Side-chain replacements in a minibinder against a Hint domain protein

The target is a Hedgehog/Intein (Hint) domain-containing protein from Rhodobacterales, or possibly one domain of it: MSYAKLQSPLGGSDLGTPSGLRPLSGVEATAEVLTRKGYKAADQLSSRDDVITRDKGILSIRDITRRTERSRMVRFAAEALGTDRPEQDLVLPARQLVLVRDWRAEALFGRHEAYVQAAALIDDQYITDDGMHQIDCVQIWLEAPSVLYVRGMEVLSAHGFDAALQPQT

The starting design is an 82-residue minibinder: QKKKKKKGFLSKEEKELLKELEELKKENKEIRQKMFEVYEKLVKQGIDYEDDEEWRELSKKHQKVARKIFRVMRKLEKARRQ

A model of the two together, with the target as the first chain:
């Protein structure tokens, strides 16, 4: 469960293969993340907060990384990936890994669940290319990569691909 | 064995869509296998796969097949409502 297990796009047991791009975690500053005390905007998070995770319960935030970037964004209509996933329309960076637990995981990867980049889920109907945005990007580092809730959407926190890139970015 | 009743409830349209889906999944798997081989080669050479043209072309093919899979799945959902 170390960050190193996620460095290969094909190496993780549950990692779906992204098309074209290296996975990179991050949500825009105004995206709301579920904490022990309810939803908080990503730019209001700090190491004093505890997040609720799908797979590891309540975890303390170890670190927050922030940067401004131009990012291709993907728009998810409410419930595009199932009930309350997301709870309302949500825009995510194209490289952000999303936990997929519905028919898409089996259809694309032969698995019960898979982590799939937002861009790989574009279906031009419920999940669409939202173009390039200038965003303030927030990465959330936990004791290990875990599944966060961002307006109900299940997204992977900072992971091995992020760690491999930190000296550059 | 225990799900024979569910297969017996499939419409003709559903059966045709499932066949198309299986063909697309096979194509998708072949593309993913080739992407895996290219990725491993690039990692051994220390090359960033985002900058590799072969990887980019395979990624485009993979995306096109995924879009077709999504369309077939939407049609299958619609057929199941009938």
């Amino acid at each position: 469960m170390s960050y190193a297990k996620l460095q290969s796009p094909l190496g993780g047991s549950d990692l779906g293969t992204p098309s074209g791009l290296r996975p990179l975690s991050g949500v825009e500053a105004t995206a709301e993340v579920l904490t022990r005390k309810g939803y908080k905007a990503a730019d209001q998070l700090s190491s004093r907060d505890d997040v609720i995770t799908r797979d590891k319960g309540i975890l303390s935030i170890r670190d927050i990384t922030r940067r401004t970037e131009r990012s291709r964004m993907v728009r998810f209509a409410a419930e595009a990936l199932g009930t309350d996933r997301p709870e309302q329309d949500l825009v995510l960076p194209a490289r952000q890994l999303v936990l997929v637990r519905d028919w898409r995981a089996e259809a694309l990867f032969g698995r019960h669940e898979a982590y799939v980049q937002a861009a790989a889920l574009i279906d031009d109907q419920y999940i669409t290319d939202d173009g390039m945005h200038q965003i303030d990007c927030v990465q959330i580092w936990l004791e290990a990569p875990s599944v966060l809730y961002v307006r109900g959407m299940e997204v992977l926190s900072a992971h091995g691909f992020d760690a491999a890139l930190q000296p550059q970015t | 064995q225990k799900k024979k009743k569910k297969k017996g409830f499939l419409s003709k349209e559903e059966k045709e869509l499932l066949k198309e889906l299986e063909e697309l999944k096979k194509e998708n798997k072949e593309i993913r296998q080739k992407m895996f081989e290219v990725y491993e080669k690039l990692v051994k050479q220390g090359i960033d796969y985002e900058d590799d043209e072969e990887w980019r072309e395979l990624s485009k093919k993979h995306q096109k097949v995924a879009r077709k899979i999504f369309r077939v799945m939407r049609k299958l959902e619609k057929a199941r409502r009938q």

The site combines a target loop spanning P18 to R22 with a largely hydrophobic, helical patch formed by W103, L108, F109 and L121, bordered by D123, D124 and Y126. The binder lays two helices across this surface, with its F70 on the patch, while D48 and E50 in its connecting loop pair with target R22 and R95. Structures and binding outcomes alike are predictions drawn from modeled interfaces, not measurements. Each round alters the parent, the best binder so far.

Round 1 introduces K25N and Y39P, and predicted affinity decreases sharply. In the parent, K25 forms a salt bridge with target E106, and Y39 rests on target S8 and P9. The variant cannot be placed reliably. Proline may disrupt the first helix, but its effect cannot be separated from the loss of lysine.

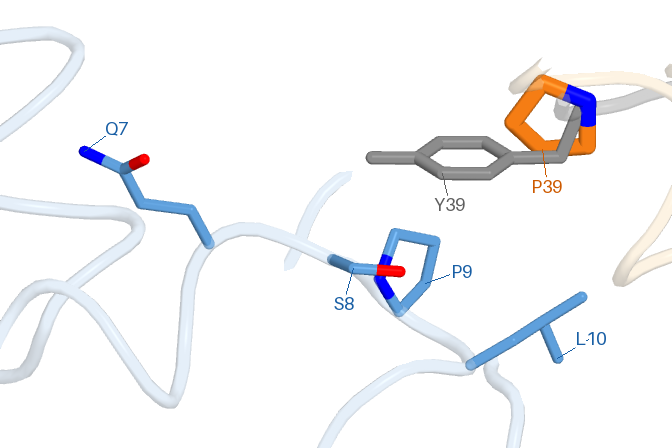
Y39P overlaid on the parent's pose near target S8 and P9, with the old side chain gray, the new one orange and target residues blue. These views use one predicted model apiece and draw its polar contacts as dashes; some don't hold up in repeat predictions, and the text doesn't count them.

Round 2 tests H62F alone, and predicted affinity increases. The histidine, on the second helix, only grazes target T17 and S19, whereas phenylalanine packs against target P18 and F109. A nonpolar ring probably suits this junction of loop and hydrophobic patch better than a polar one. H62F is carried forward.

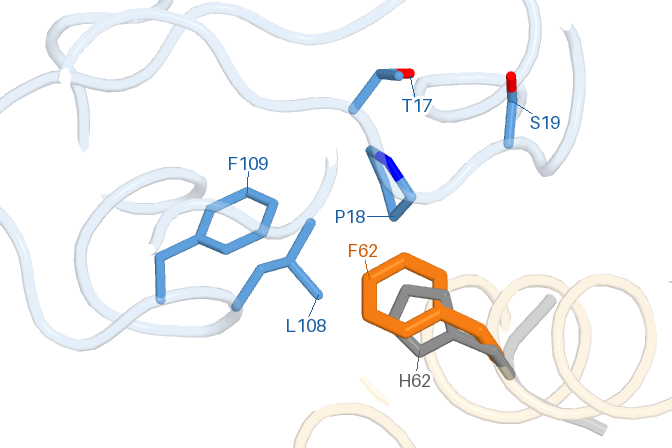
H62F beside target P18, S19 and F109.

Round 3 combines K25F, N28V and Y49F, which together are expected to hurt. Binder positions 25 and 28 gain no partners, while F49 adds target L21 and F161 to its contact with R22. Elsewhere, binder R74 loses its salt bridge with target D123, which may outweigh the added packing. The parent is retained.

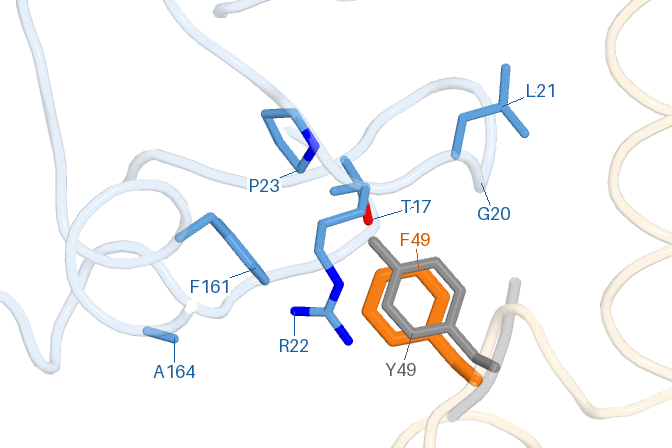
Y49F with target L21, R22 and F161.

With R32F, E50A and R67Y in round 4, the binder is predicted to bind far worse. No dependable pose emerges, and the set is dropped. The parent's R32 hydrogen-bonds to the backbone of target L108, and its E50 pairs with target R22 and R95. Phenylalanine and alanine side chains can form no such bonds, a plausible source of the loss.

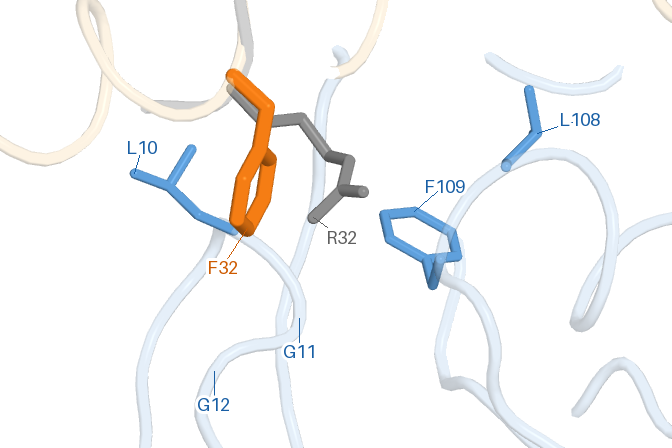
R32F overlaid on the parent's pose near target L10, L108 and F109.

Round 5 pairs F36Y with D48K, and predicted affinity is essentially unchanged. Either ring at binder position 36 lies against target L10, while position 48 trades a salt bridge with target R22 for packing on Y3. The binder shifts, and new contacts, including its M35 against target P18, may compensate. The parent stays.

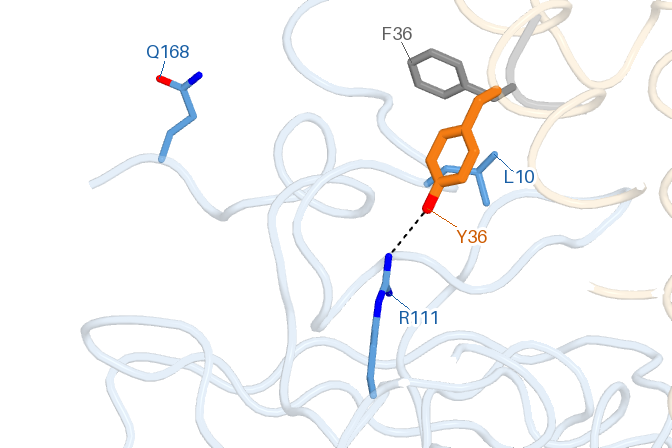
F36Y near target L10, R111 and Q168.

In round 6, K25E and A66K are expected to hurt greatly, and neither is kept. The parent's K25 lies on target A107, and its A66 just reaches target L108. The variant has no reliable placement, but glutamate could repel target E106, and lysine could force a long, charged chain against the hydrophobic patch.

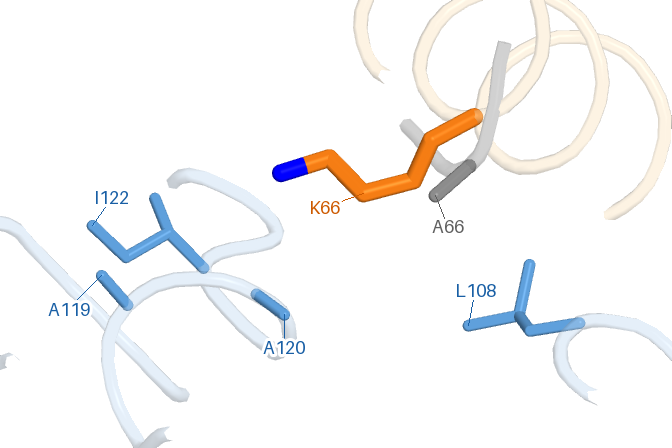
A66K among target L108, A119, A120 and I122.

Round 7 brings E50D and K60A, and the design is predicted to bind better. The shorter D50 keeps the salt bridge with target R95 and the hydrogen bond to the R22 backbone, though it gives up the salt bridge with R22. Binder position 60 has no steady partner before or after. The pose shifts, settling binder Q63 on target A119 and A120 and binder A66 on target L108. This closer seating may explain the gain, and both replacements enter the parent without separate credit.

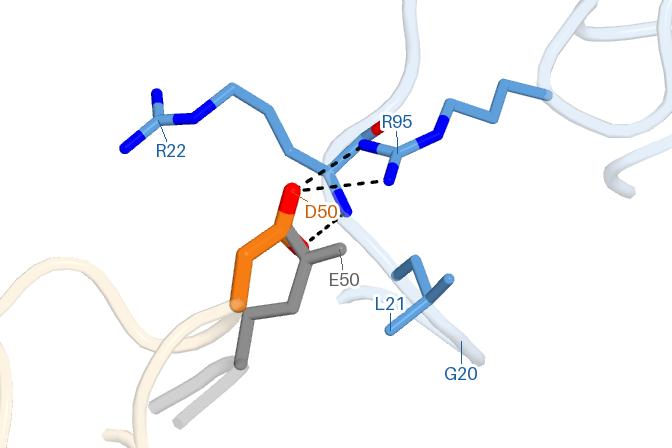
E50D with target L21, R22 and R95.

Round 8 makes the single replacement D48Q, and predicted affinity decreases. A salt bridge with target R22 gives way to a glancing contact, and the parent keeps D48. The same bridge is lost without net cost in round 5, but that parent has E50 also pairing with target R22. With D50 in the binder, the charge at position 48 may matter more.

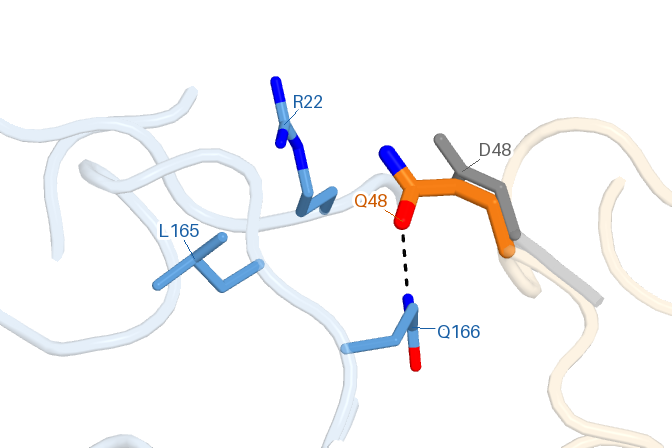
D48Q near target R22, L165 and Q166.

Y39R and F70W follow in round 9, and predicted affinity decreases steeply. The parent's Y39 makes only marginal contact, but its F70 nestles among target W103, R104, L108, L121 and D123. Tryptophan may be too bulky there, although the variant lacks a trustworthy pose and the arginine could also contribute. Both are discarded.

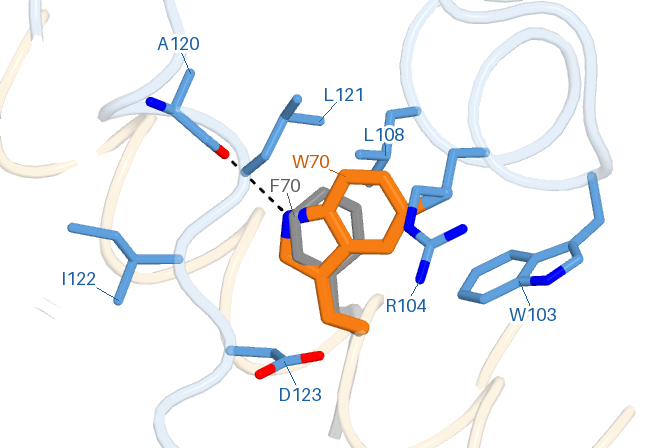
F70W among target W103, R104, L108 and L121.

Round 10 tests M35N, which is expected to hurt and is not kept. Both side chains merely brush the target loop around P18. The pose shifts, but the contacts do not explain the result.

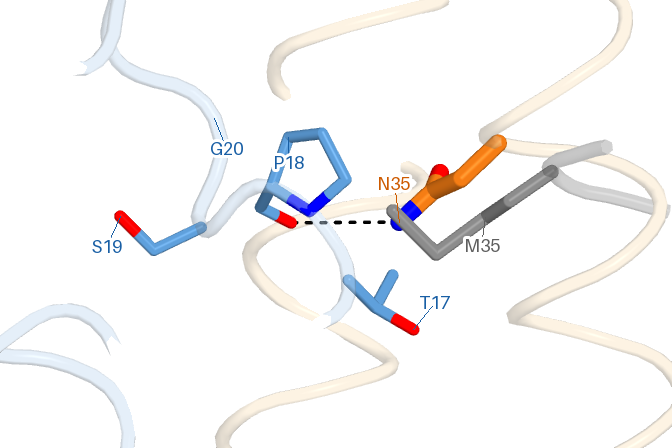
M35N beside target T17, P18, S19 and G20.

The round 11 variant, with D50S, F62Y and R74M, is predicted to bind much worse. Binder S50 loses the bonds to target R22 and R95, binder Y62 leaves target F109 for P18, and binder M74 touches target D123 and Y126 without the former salt bridge. Weakening several anchors together probably accounts for the drop, and the parent stands.

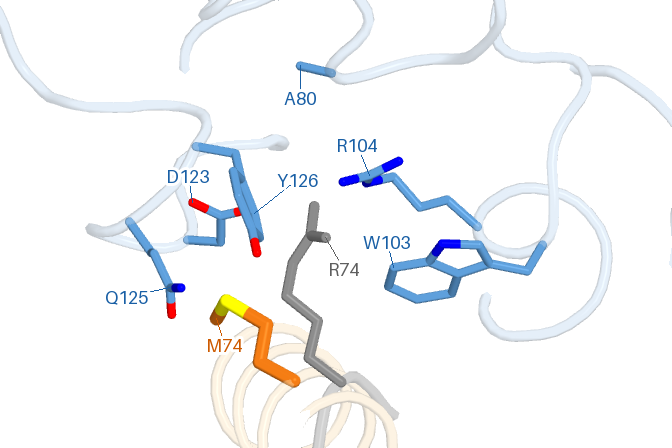
R74M with target W103, D123 and Y126.

Round 12 introduces F36Y, F62A and F70I, and predicted affinity decreases greatly. Binder Y36 and A62 have no steady partners, and I70 no longer reaches target R104 or L108. Since F36Y is tolerated alongside D48K in round 5, reduced packing at positions 62 and 70 is the likelier cause. None is adopted.

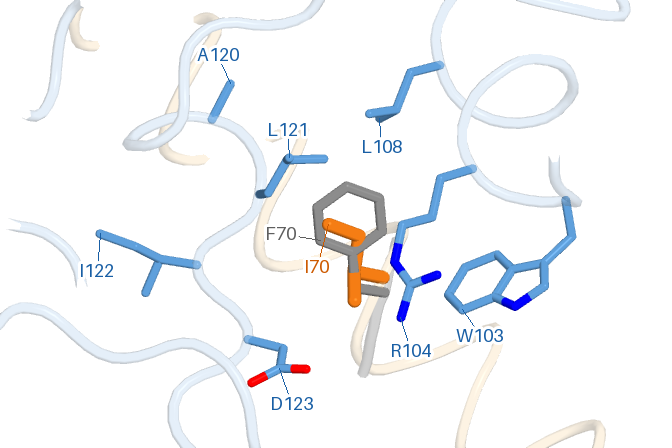
F70I among target W103, L108, L121 and D123.

In round 13, E40D, Y49K and R71E are expected to hurt severely, leaving the parent unchanged. Its E40 lies on target L6, its Y49 meets target R22 and F161, and its R71 has no lasting contact. Lysine beside target R22 could be repelled, but without a credible pose this remains conjecture.

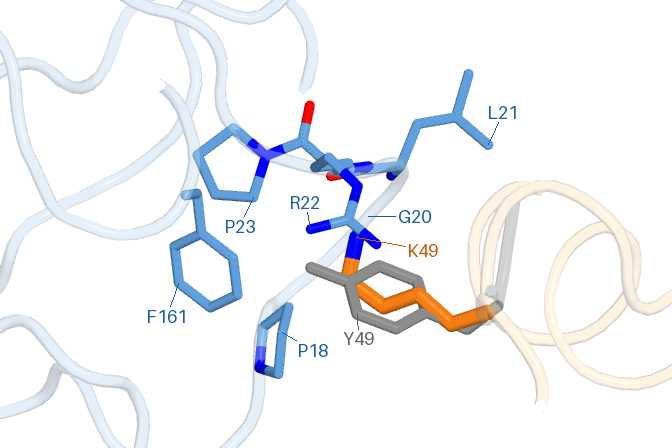
Y49K overlaid on the parent's pose near target L21, R22 and F161.

Round 14 combines K25R, A66L and I69F, and the binder is predicted to bind far worse. The parent's K25 pairs with target E106, while its A66 and I69 lie by target L108. The variant cannot be positioned with confidence and is set aside. As in round 6, enlarging binder position 66 may hold the helix off the patch, though neither round isolates it.

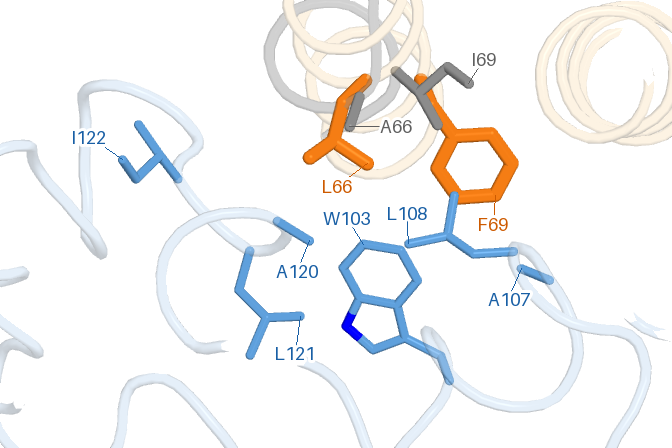
A66L and I69F near target W103, A107, L108 and L121.

Round 15 brings Y49P, W55Y and R74W, and predicted affinity increases. Binder W74 exchanges the salt bridge with target D123 for a hydrogen bond and packs against target W103, D123 and Y126. Indole, with its broad ring and NH donor, seems suited to this aromatic and acidic edge. Binder Y55 keeps the hydrogen bond to the backbone of target G20 and moves from target P18 to L21, joined there by binder R56 and S59 as the pose shifts. Binder P49 gives up the tyrosine's contacts. All three are carried forward, their individual effects unresolved.

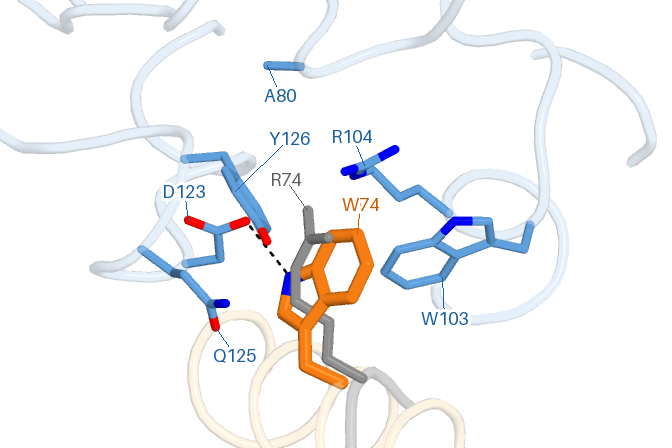
R74W beside target W103, D123 and Y126.

Round 16 pairs S59N with F70N, and predicted affinity stays about level. Binder N59 rests on target G20 and L21 as serine does. Binder N70 loses most of the ring's packing but hydrogen-bonds to the backbone of target A120, L121 and I122, suggesting that polar bonds can substitute here. The parent is retained.

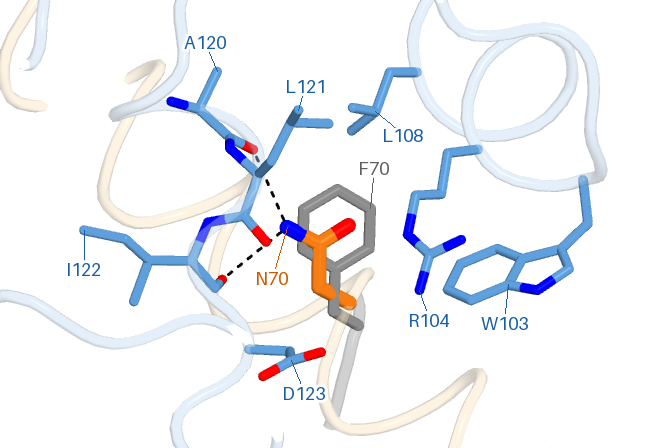
F70N with target A120, L121, I122 and D123.

The best design overall comes from round 15 and carries Y49P, E50D, W55Y, K60A, H62F and R74W. Its interface is modeled with confidence, and it is predicted to bind far better than the start.

Its sequence is: QKKKKKKGFLSKEEKELLKELEELKKENKEIRQKMFEVYEKLVKQGIDPDDDEEYRELSAKFQKVARKIFRVMWKLEKARRQ

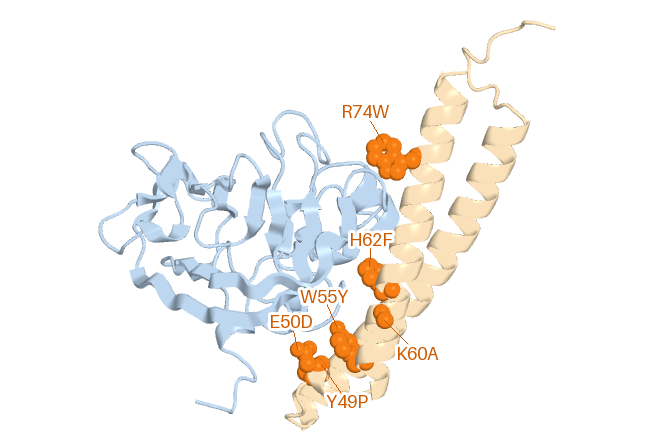
The final complex, with the target pale blue, the binder pale orange and side chains that differ from the start as orange spheres.

The predictions favor a binder whose second helix sits closely along the target's hydrophobic patch. The clearest evidence supports phenylalanine at binder position 62, against target F109. Position 70 accepts either phenylalanine packing around target L108 and L121 or, alongside N59, asparagine bonding to the target backbone. Combined replacements point to a small residue at 66, tryptophan at 74 against target W103, D123 and Y126, and a hydrogen-bonding aromatic residue at 55 beside target G20.

In the binder's loop, the predictions favor aspartates at 48 and 50, facing target R22 and R95, while the ring at 49 appears dispensable. On the first helix, they favor keeping M35 and, less certainly, K25 and R32, which bond to target E106 and the L108 backbone. They argue against neutralizing the loop's acids and, on evidence from combinations only, against proline at binder position 39, bulk at 66, alanine or tyrosine at 62, and tryptophan or isoleucine at 70.